# Pairing with a strand on a Streptomyces crystallin domain

An exposed β-strand poses a double chemical problem. Its backbone amides and carbonyls need hydrogen-bond partners in the right register, while its side chains, here a mix of aromatic rings and polar groups, need a complementary surface. This site belongs to a Streptomyces killer toxin-like beta/gamma crystallin domain-containing protein, and the binder was a 90-residue miniprotein. All structures and binding outcomes here come from computation, not from measurement.

Target sequence: MKIRRGVRTTVAALALAGGLTLATSGVAQAAVLPVDQQTCQERNDFLTFTGVNGVDRICYATDGNPGDWRGDIWHVGQIWSGHNSGVLYFNEGTETGKSTPFGANQHFFCNDCRITGFHMD

Starting binder: MTVFEEIMEILKDPNKPSNFEVEGLETPLEDPKDYIFILSELSEDYYRLTIRDKDGDVVEDVKIKLKISEEEKDELIEDLEDYVKELNKQ

Predicted starting complex, target first:
């Protein structure tokens, strides 16, 4: 198990409870794949969304091809790009920008952002 | 003083002496609200901090030479996360 202070991984399983938890509903093209929770907690090469509660974590990777994801990821506090680049789409309910390109090794800090989509290169 | 506190002090008062080399800082950071902070690791000792407002416009875009440990980097990331949470509560 890998423990990092900035990732807040020590209690990820408890984050599935109700309240202000990461919540996602969306449609991916085949190239964008969710990463299982154990692998998501162990590696930092994925596009990673961390909830404002500091414990919820969702990871995405590609199969080696570019892809798009559309939907909603609610209550996001931090986004880590890992080894990926692309575009993040932010939307209503926050006062953050509407779309932002990202490159590898970037941390985005926002409070209770709603992500409405992303493109992975 | 933490790495985060030193960085924020420099951003708010660019004329103050600092222990870090900072490039691209032209105007003091005003009290931010609804900003997105973007920390980019350009190399092991070299970082870029970009701050965007709610309309997507760049408020600050600075490069900082920081020779810090992995523990200090993790603390900086945590401090940035906490700071942004506090800003958006107001």
């Amino acid at each position: 198990m890998k423990i990092r202070r900035g990732v807040r991984t020590t209690v990820a399983a408890l984050a599935l409870a109700g309240g202000l938890t990461l919540a996602t509903s969306g449609v991916a093209q085949a190239a964008v794949l969710p990463v299982d929770q154990q692998t998501c907690q162990e590696r930092n090469d994925f596009l990673t969304f961390t909830g404002v509660n500091g414990v919820d974590r969702i990871c995405y990777a590609t199969d080696g091809n570019p892809g798009d994801w559309r939907g909603d990821i609610w209550h996001v506090g931090q986004i880590w790009s890992g080894h990926n680049s692309g575009v993040l789409y932010f939307n209503e309910g926050t006062e953050t920008g509407k779309s932002t390109p990202f490159g590898a090794n970037q941390h985005f800090f926002c409070n209770d952002c709603r992500i409405t989509g992303f493109h992975m290169d | 003083m933490t790495v985060f506190e030193e960085i924020m002090e420099i951003l708010k008062d660019p004329n103050k002496p600092s222990n870090f080399e900072v490039e691209g800082l032209e105007t003091p950071l005003e009290d931010p609200k609804d900003y997105i902070f973007i920390l980019s690791e350009l190399s092991e000792d070299y970082y870029r901090l970009t701050i965007r407002d709610k309309d997507g416009d760049v408020v600050e875009d600075v490069k900082i030479k920081l020779k810090i440990s992995e523990e200090e980097k993790d603390e900086l990331i945590e401090d940035l996360e906490d700071y942004v949470k506090e800003l958006n509560k107001q």

In the starting model, the binder's first strand paired with the target through backbone hydrogen bonds: binder Phe37, Leu39 and Glu41 met target Phe109, His107 and Asn105, respectively. Between them, binder Ile38 rested against target Gln106 and Phe108. The binder's second helix covered target Phe109 and reached His107, Cys110, Asn111 and Val52. Every edit below was made in the binder, and each candidate was built on the running best and compared with it.

## The paired strand and its neighbors

The first candidate combined I36L and R52K. Ile36, on the first strand, only grazed the target's Phe108 and Phe109, and Arg52, on the second, brushed its Thr100. The calculation favored the pair, and both edits were carried forward. In a shifted pose, Leu36 packed against target Phe108 and Cys110, while Lys52 hydrogen-bonded to Thr100. Leucine branches farther from the backbone than isoleucine and may have reached this nonpolar patch more easily, though either edit could explain the gain.

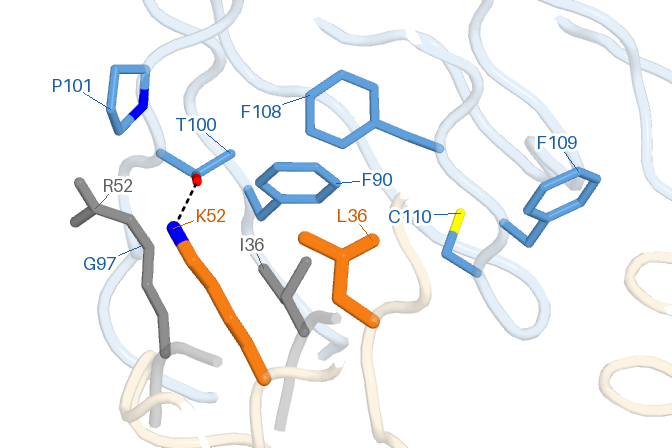
I36L and R52K near target Thr100, Phe108, Phe109 and Cys110, with old side chains in gray, new ones in orange and target residues in blue. Throughout, dashed lines are the polar contacts of just the one model drawn; the text follows the consensus of the predictions, so the two can differ.

Next came T2S, D34N and S40D. Only Ser40 had a steady contact, a hydrogen bond to the target's Gln106. This candidate was disfavored. Asp40 kept that bond and added packing against Gln106, but the pose moved. A larger, charged group may have sat less comfortably there, although the two loop edits could also have contributed.

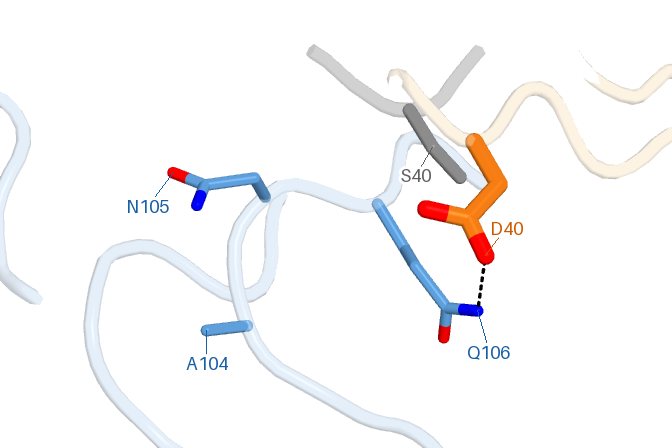
S40D beside target Ala104, Asn105 and Gln106.

S40N, V58E and V84I then altered the same serine, a loop valine with no steady contact, and the helix valine lying against target Phe109, Cys110 and Asn111. The calculation strongly disfavored them and could not place the binder with confidence. Both interface edits added bulk, so crowding was possible, but there were no reliable contacts to inspect.

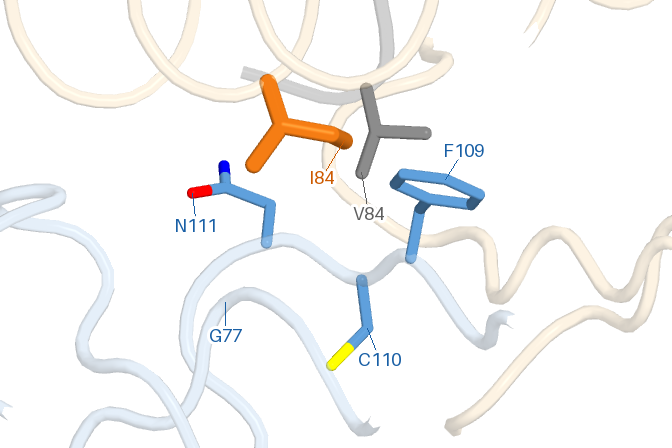
V84I near target Phe109, Cys110 and Asn111.

Another candidate paired F37Y with E72V. Phe37 both stacked against the target's Phe109 and bonded to its backbone, whereas helix residue Glu72 had no lasting target contact. The result was heavily disfavored. Tyr37 preserved both interactions, so the contacts did not explain the drop. The added hydroxyl, or valine's poor helix propensity, might have been responsible.

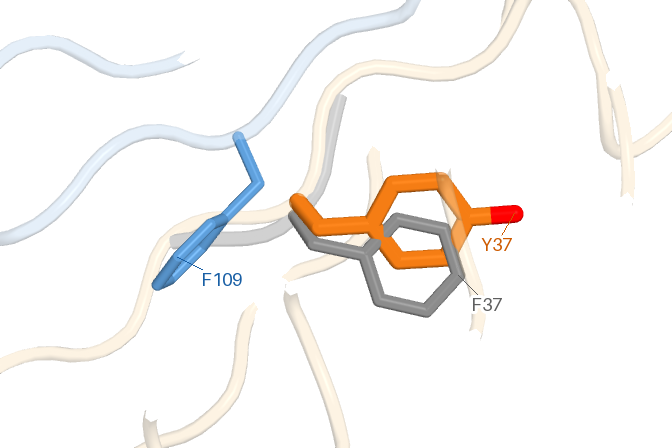
F37Y against target Phe109.

## Around the target's Phe109 and Cys110

E5R, V84A and K85M were tested together. Glu5 made no steady contact, Val84 spanned target Phe109 through Asn111, and Lys85 donated a hydrogen bond to the backbone of target Val52. They were disfavored by a wide margin. The pose shifted, Ala84 reached only Phe109, and Met85 rested on Val52 without the bond. Alanine covers less surface and methionine has no side-chain donor, so either loss could have mattered.

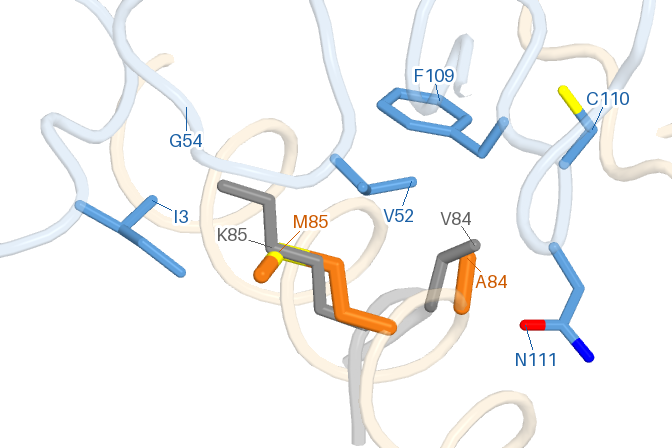
V84A and K85M near target Val52, Phe109, Cys110 and Asn111.

The next edits were L36M, L39Y and D79Q. Leu36 had nestled against target Phe108 and Cys110, Leu39 had paired with the His107 backbone, and Asp79 had no steady target partner. The calculation strongly disfavored this set, and no dependable pose emerged. Changing the shape of two hydrophobic side chains on the pairing strand may have disturbed its fit.

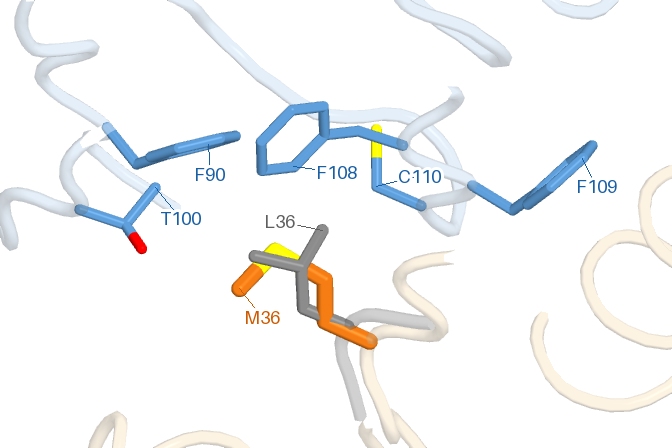
L36M near target Phe90, Phe108 and Cys110, with the variant laid onto the earlier design's pose.

L66E and K67D changed loop residues without steady target contacts, while V84S replaced the valine over target Phe109, Cys110 and Asn111. This combination was disfavored. Ser84 retained only Phe109, and binder Asn88 lost its packing on Asn111. A small polar group probably filled the space less well, though the newly acidic loop was another suspect.

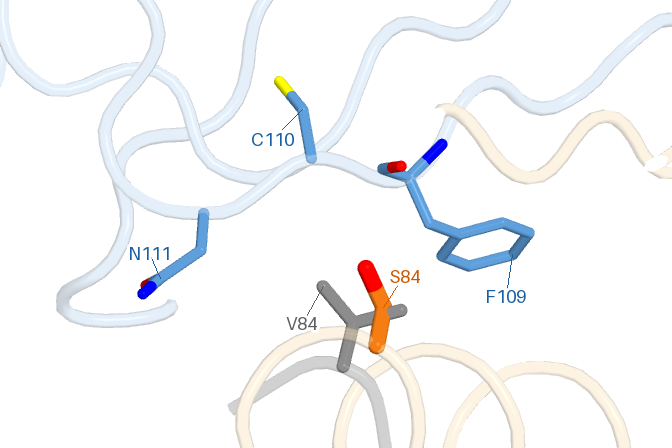
V84S near target Phe109, Cys110 and Asn111, with the old binder laid onto the new pose.

## A binder loop and the strand near the target's His107

L25V came alone, at a loop position with no steady hold on the target. It was favored and joined the running best. Val25 made no steady contact either, yet binder Leu39 now packed against target His107, Glu41 hydrogen-bonded to that histidine, and Lys54 formed a backbone hydrogen bond to target Lys98. Binder Val84 let go of Asn111. The smaller side chain presumably acted indirectly, adjusting how the binder presented its strands.

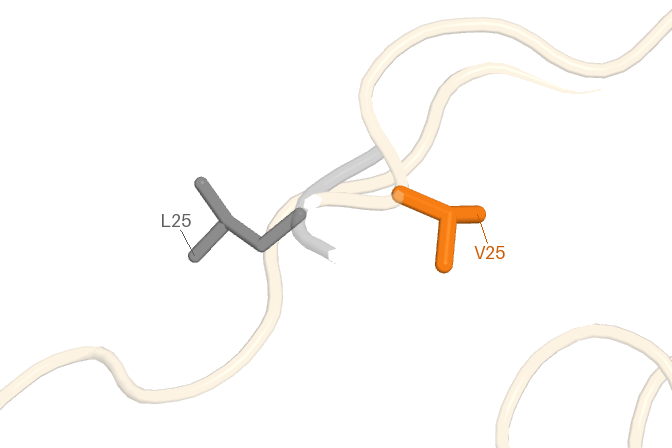
L25V, with the old binder laid onto the new pose and no target residue close enough to draw.

E41Y and V84W introduced two aromatic rings. Glu41 had touched target Trp80 and hydrogen-bonded to His107 and the Asn105 backbone, while Val84 had covered Phe109 and Cys110. The calculation came down heavily against them, leaving the binder's position uncertain. Tyrosine removed a carboxylate suited to histidine, and tryptophan may have been too large for the valine's space.

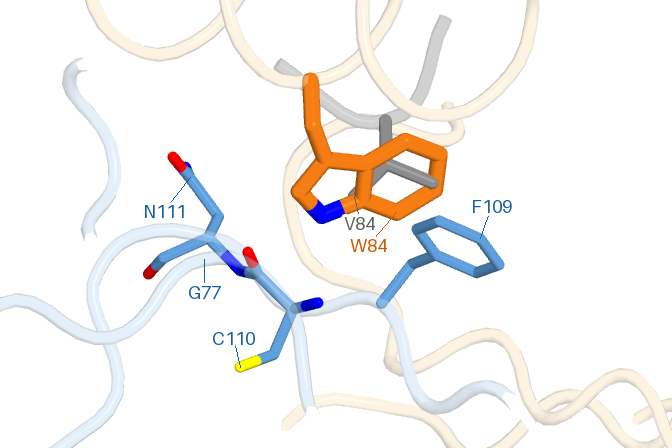
V84W near target Phe109, Cys110 and Asn111.

S40H and L80F replaced the serine bonded to target Gln106 and a helix leucine resting on Phe109. This candidate was strongly disfavored. His40 bonded to Gln106 and the target's Ala104 backbone, and Phe80 still met Phe109. Binder Leu36 and Asn88 gained contacts too, but Leu39 lost its packing on target His107. Extra contacts did not ensure a better prediction, perhaps because the larger rings strained the fit.

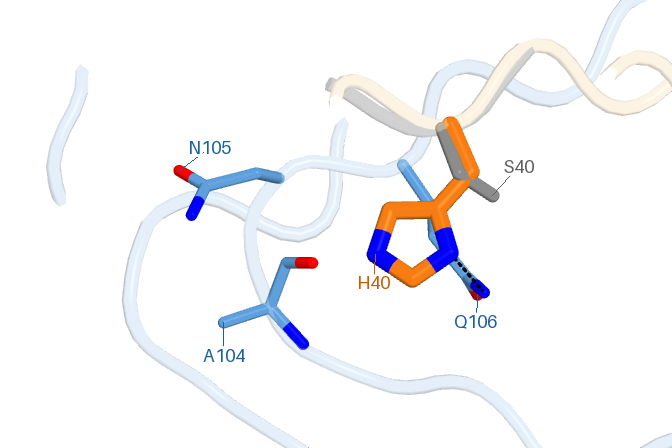
S40H beside target Ala104, Asn105 and Gln106.

L36F and S40K followed, at positions that had packed against target Phe108 and bonded to Gln106, respectively. They too were sharply disfavored, and the model settled on no trustworthy arrangement. Both replacements were larger and could have obstructed the close approach that strand pairing requires.

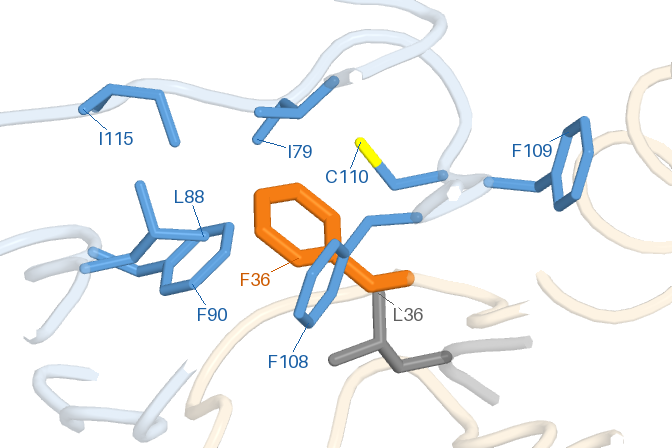
L36F near target Phe90, Phe108 and Cys110, with the variant laid onto the earlier design's pose.

With S40Y and D53G, the serine bonded to target Gln106 changed alongside a second-strand aspartate that skimmed Lys98. The calculation disfavored this pair by a large margin. Tyr40 leaned on Gln106 without a hydrogen bond, binder Ile38 lost Gln106, and Lys54 lost its bond to target Lys98, although Glu41 gained packing on His107. Tyrosine may have displaced its neighbor, and flexible glycine may have loosened the second strand.

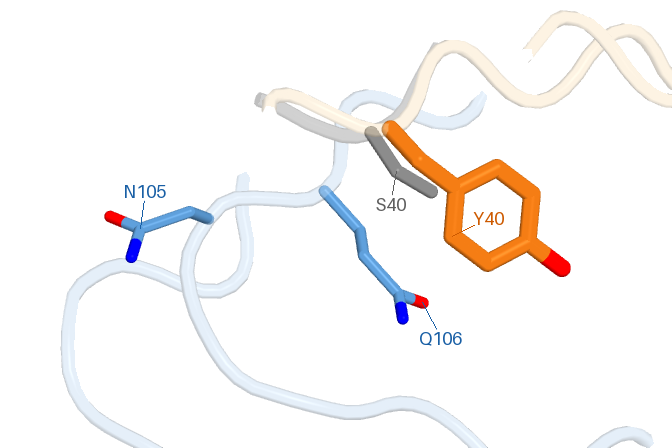
S40Y beside target Asn105 and Gln106.

## The helix face and the supporting fold

E81I was a lone edit to a helix glutamate lying against the target's Phe109. It was strongly disfavored. Ile81 touched both Phe109 and target Gln78, and binder Leu36 and Val84 picked up contacts. However, the links from Leu39 and Glu41 to the target's His107 side chain disappeared, as did the bond from Lys54 to target Lys98. A rigid, branched hydrophobe apparently suited this spot less than glutamate, whose flexible stem can cover a ring while its charge stays in water.

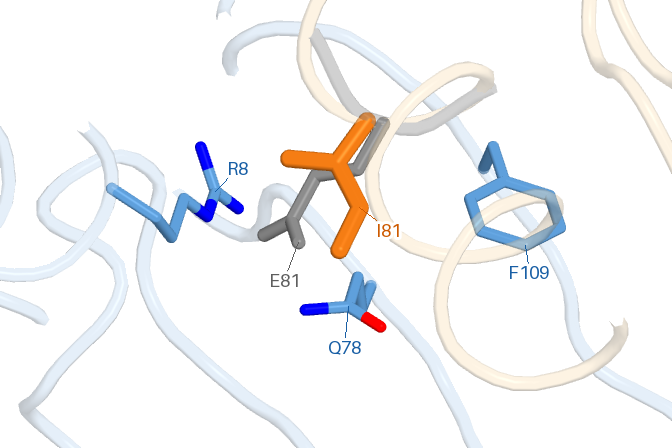
E81I near target Arg8, Gln78 and Phe109, with the old binder laid onto the new pose.

D53V, I77E and V84A were then combined. Asp53 had grazed target Lys98, Ile77 had packed against His107 and Phe109, and Val84 against Phe109 and Cys110. The calculation disfavored the trio. Glu77 hydrogen-bonded to His107 and kept Phe109, but Ala84 made only glancing contacts and Val53 no steady ones. In the shifted pose, binder Glu81 and Leu87 gained target contacts, while Glu41 lost its bonds to target Asn105 and His107. The helix may have resettled at the strand's expense.

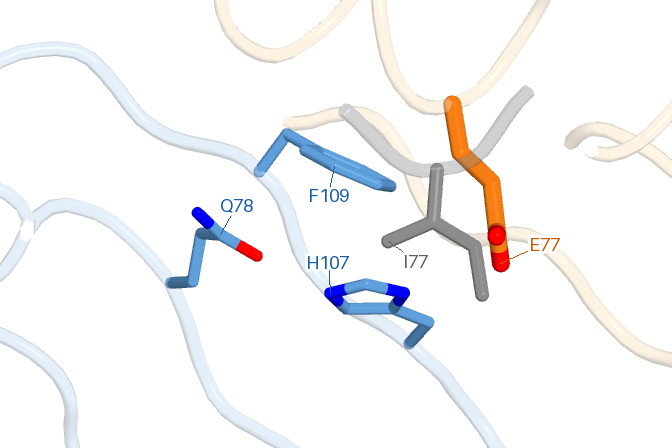
I77E near target Gln78, His107 and Phe109.

I7L, F20L and Y46E changed residues in the first helix, a loop and the second strand, none in steady contact with the target. This set was favored and carried forward. The new residues also stayed off the interface, while binder Glu41 gained packing against target His107. A subtle adjustment of the fold was plausible, but no single edit could be credited.

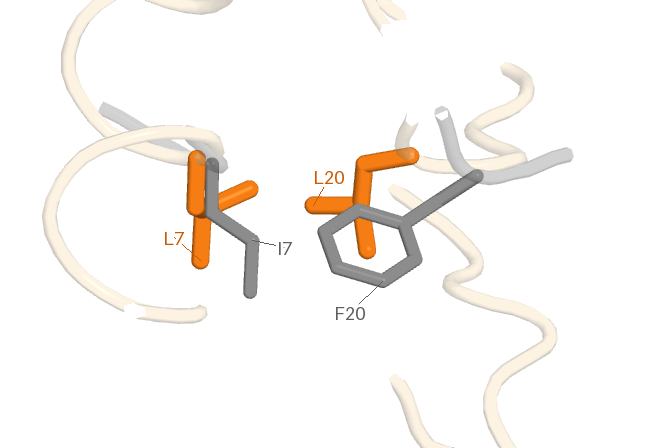
I7L and F20L, with no target residue close enough to draw.

S40I, K52D and L80I replaced the binder residues that bonded to target Gln106, bonded to Thr100 and packed against Phe109, respectively. The calculation strongly disfavored them. Ile80 kept Phe109, but Ile40 only packed against Gln106, Asp52 had no steady contact, and binder Ile38 lost Gln106. Isoleucine has no side-chain hydrogen-bonding group, and aspartate was probably too short to stand in for lysine.

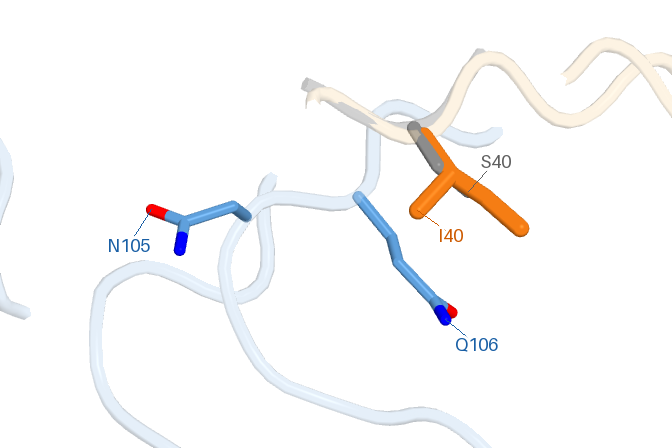
S40I beside target Asn105 and Gln106.

## What this target wants

The best design overall carried I7L, F20L, L25V, I36L, Y46E and R52K. The calculation favored it strongly over the start and predicted its interface with confidence.

Final binder: MTVFEELMEILKDPNKPSNLEVEGVETPLEDPKDYLFILSELSEDEYRLTIKDKDGDVVEDVKIKLKISEEEKDELIEDLEDYVKELNKQ

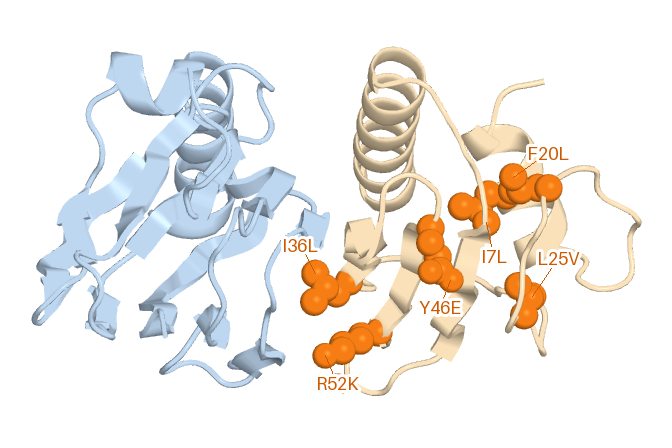
The final complex, with the target in pale blue, the binder in pale orange and side chains that differ from the start as orange spheres.

The predictions favor a binder strand paired with the target's backbone at Asn105, His107 and Phe109. On that strand, they favor Leu36 and Ile38 against target Phe108, Phe37 against Phe109, and Leu39 and the Glu41 carboxylate at His107. Position 40 appears to need a small polar side chain facing Gln106. Every candidate that replaced serine was disfavored, even when the hydrogen bond survived, although each carried other edits. On the neighboring strand, the favored lysine at binder position 52 reaches target Thr100.

On the helix, the predictions favor aliphatic Ile77, Leu80 and Val84 around target Phe109, along with flexible Glu81. Lys85 supplies a donor to the target's Val52 backbone, and Asn88 rests against Asn111. The models argue against isoleucine at binder position 81 and, less directly, against enlarging 36 or 40 and against shrinking or enlarging 84. Edits outside the interface were also worth exploring: the favored ones left the strand pairing intact and added contact with the target's His107.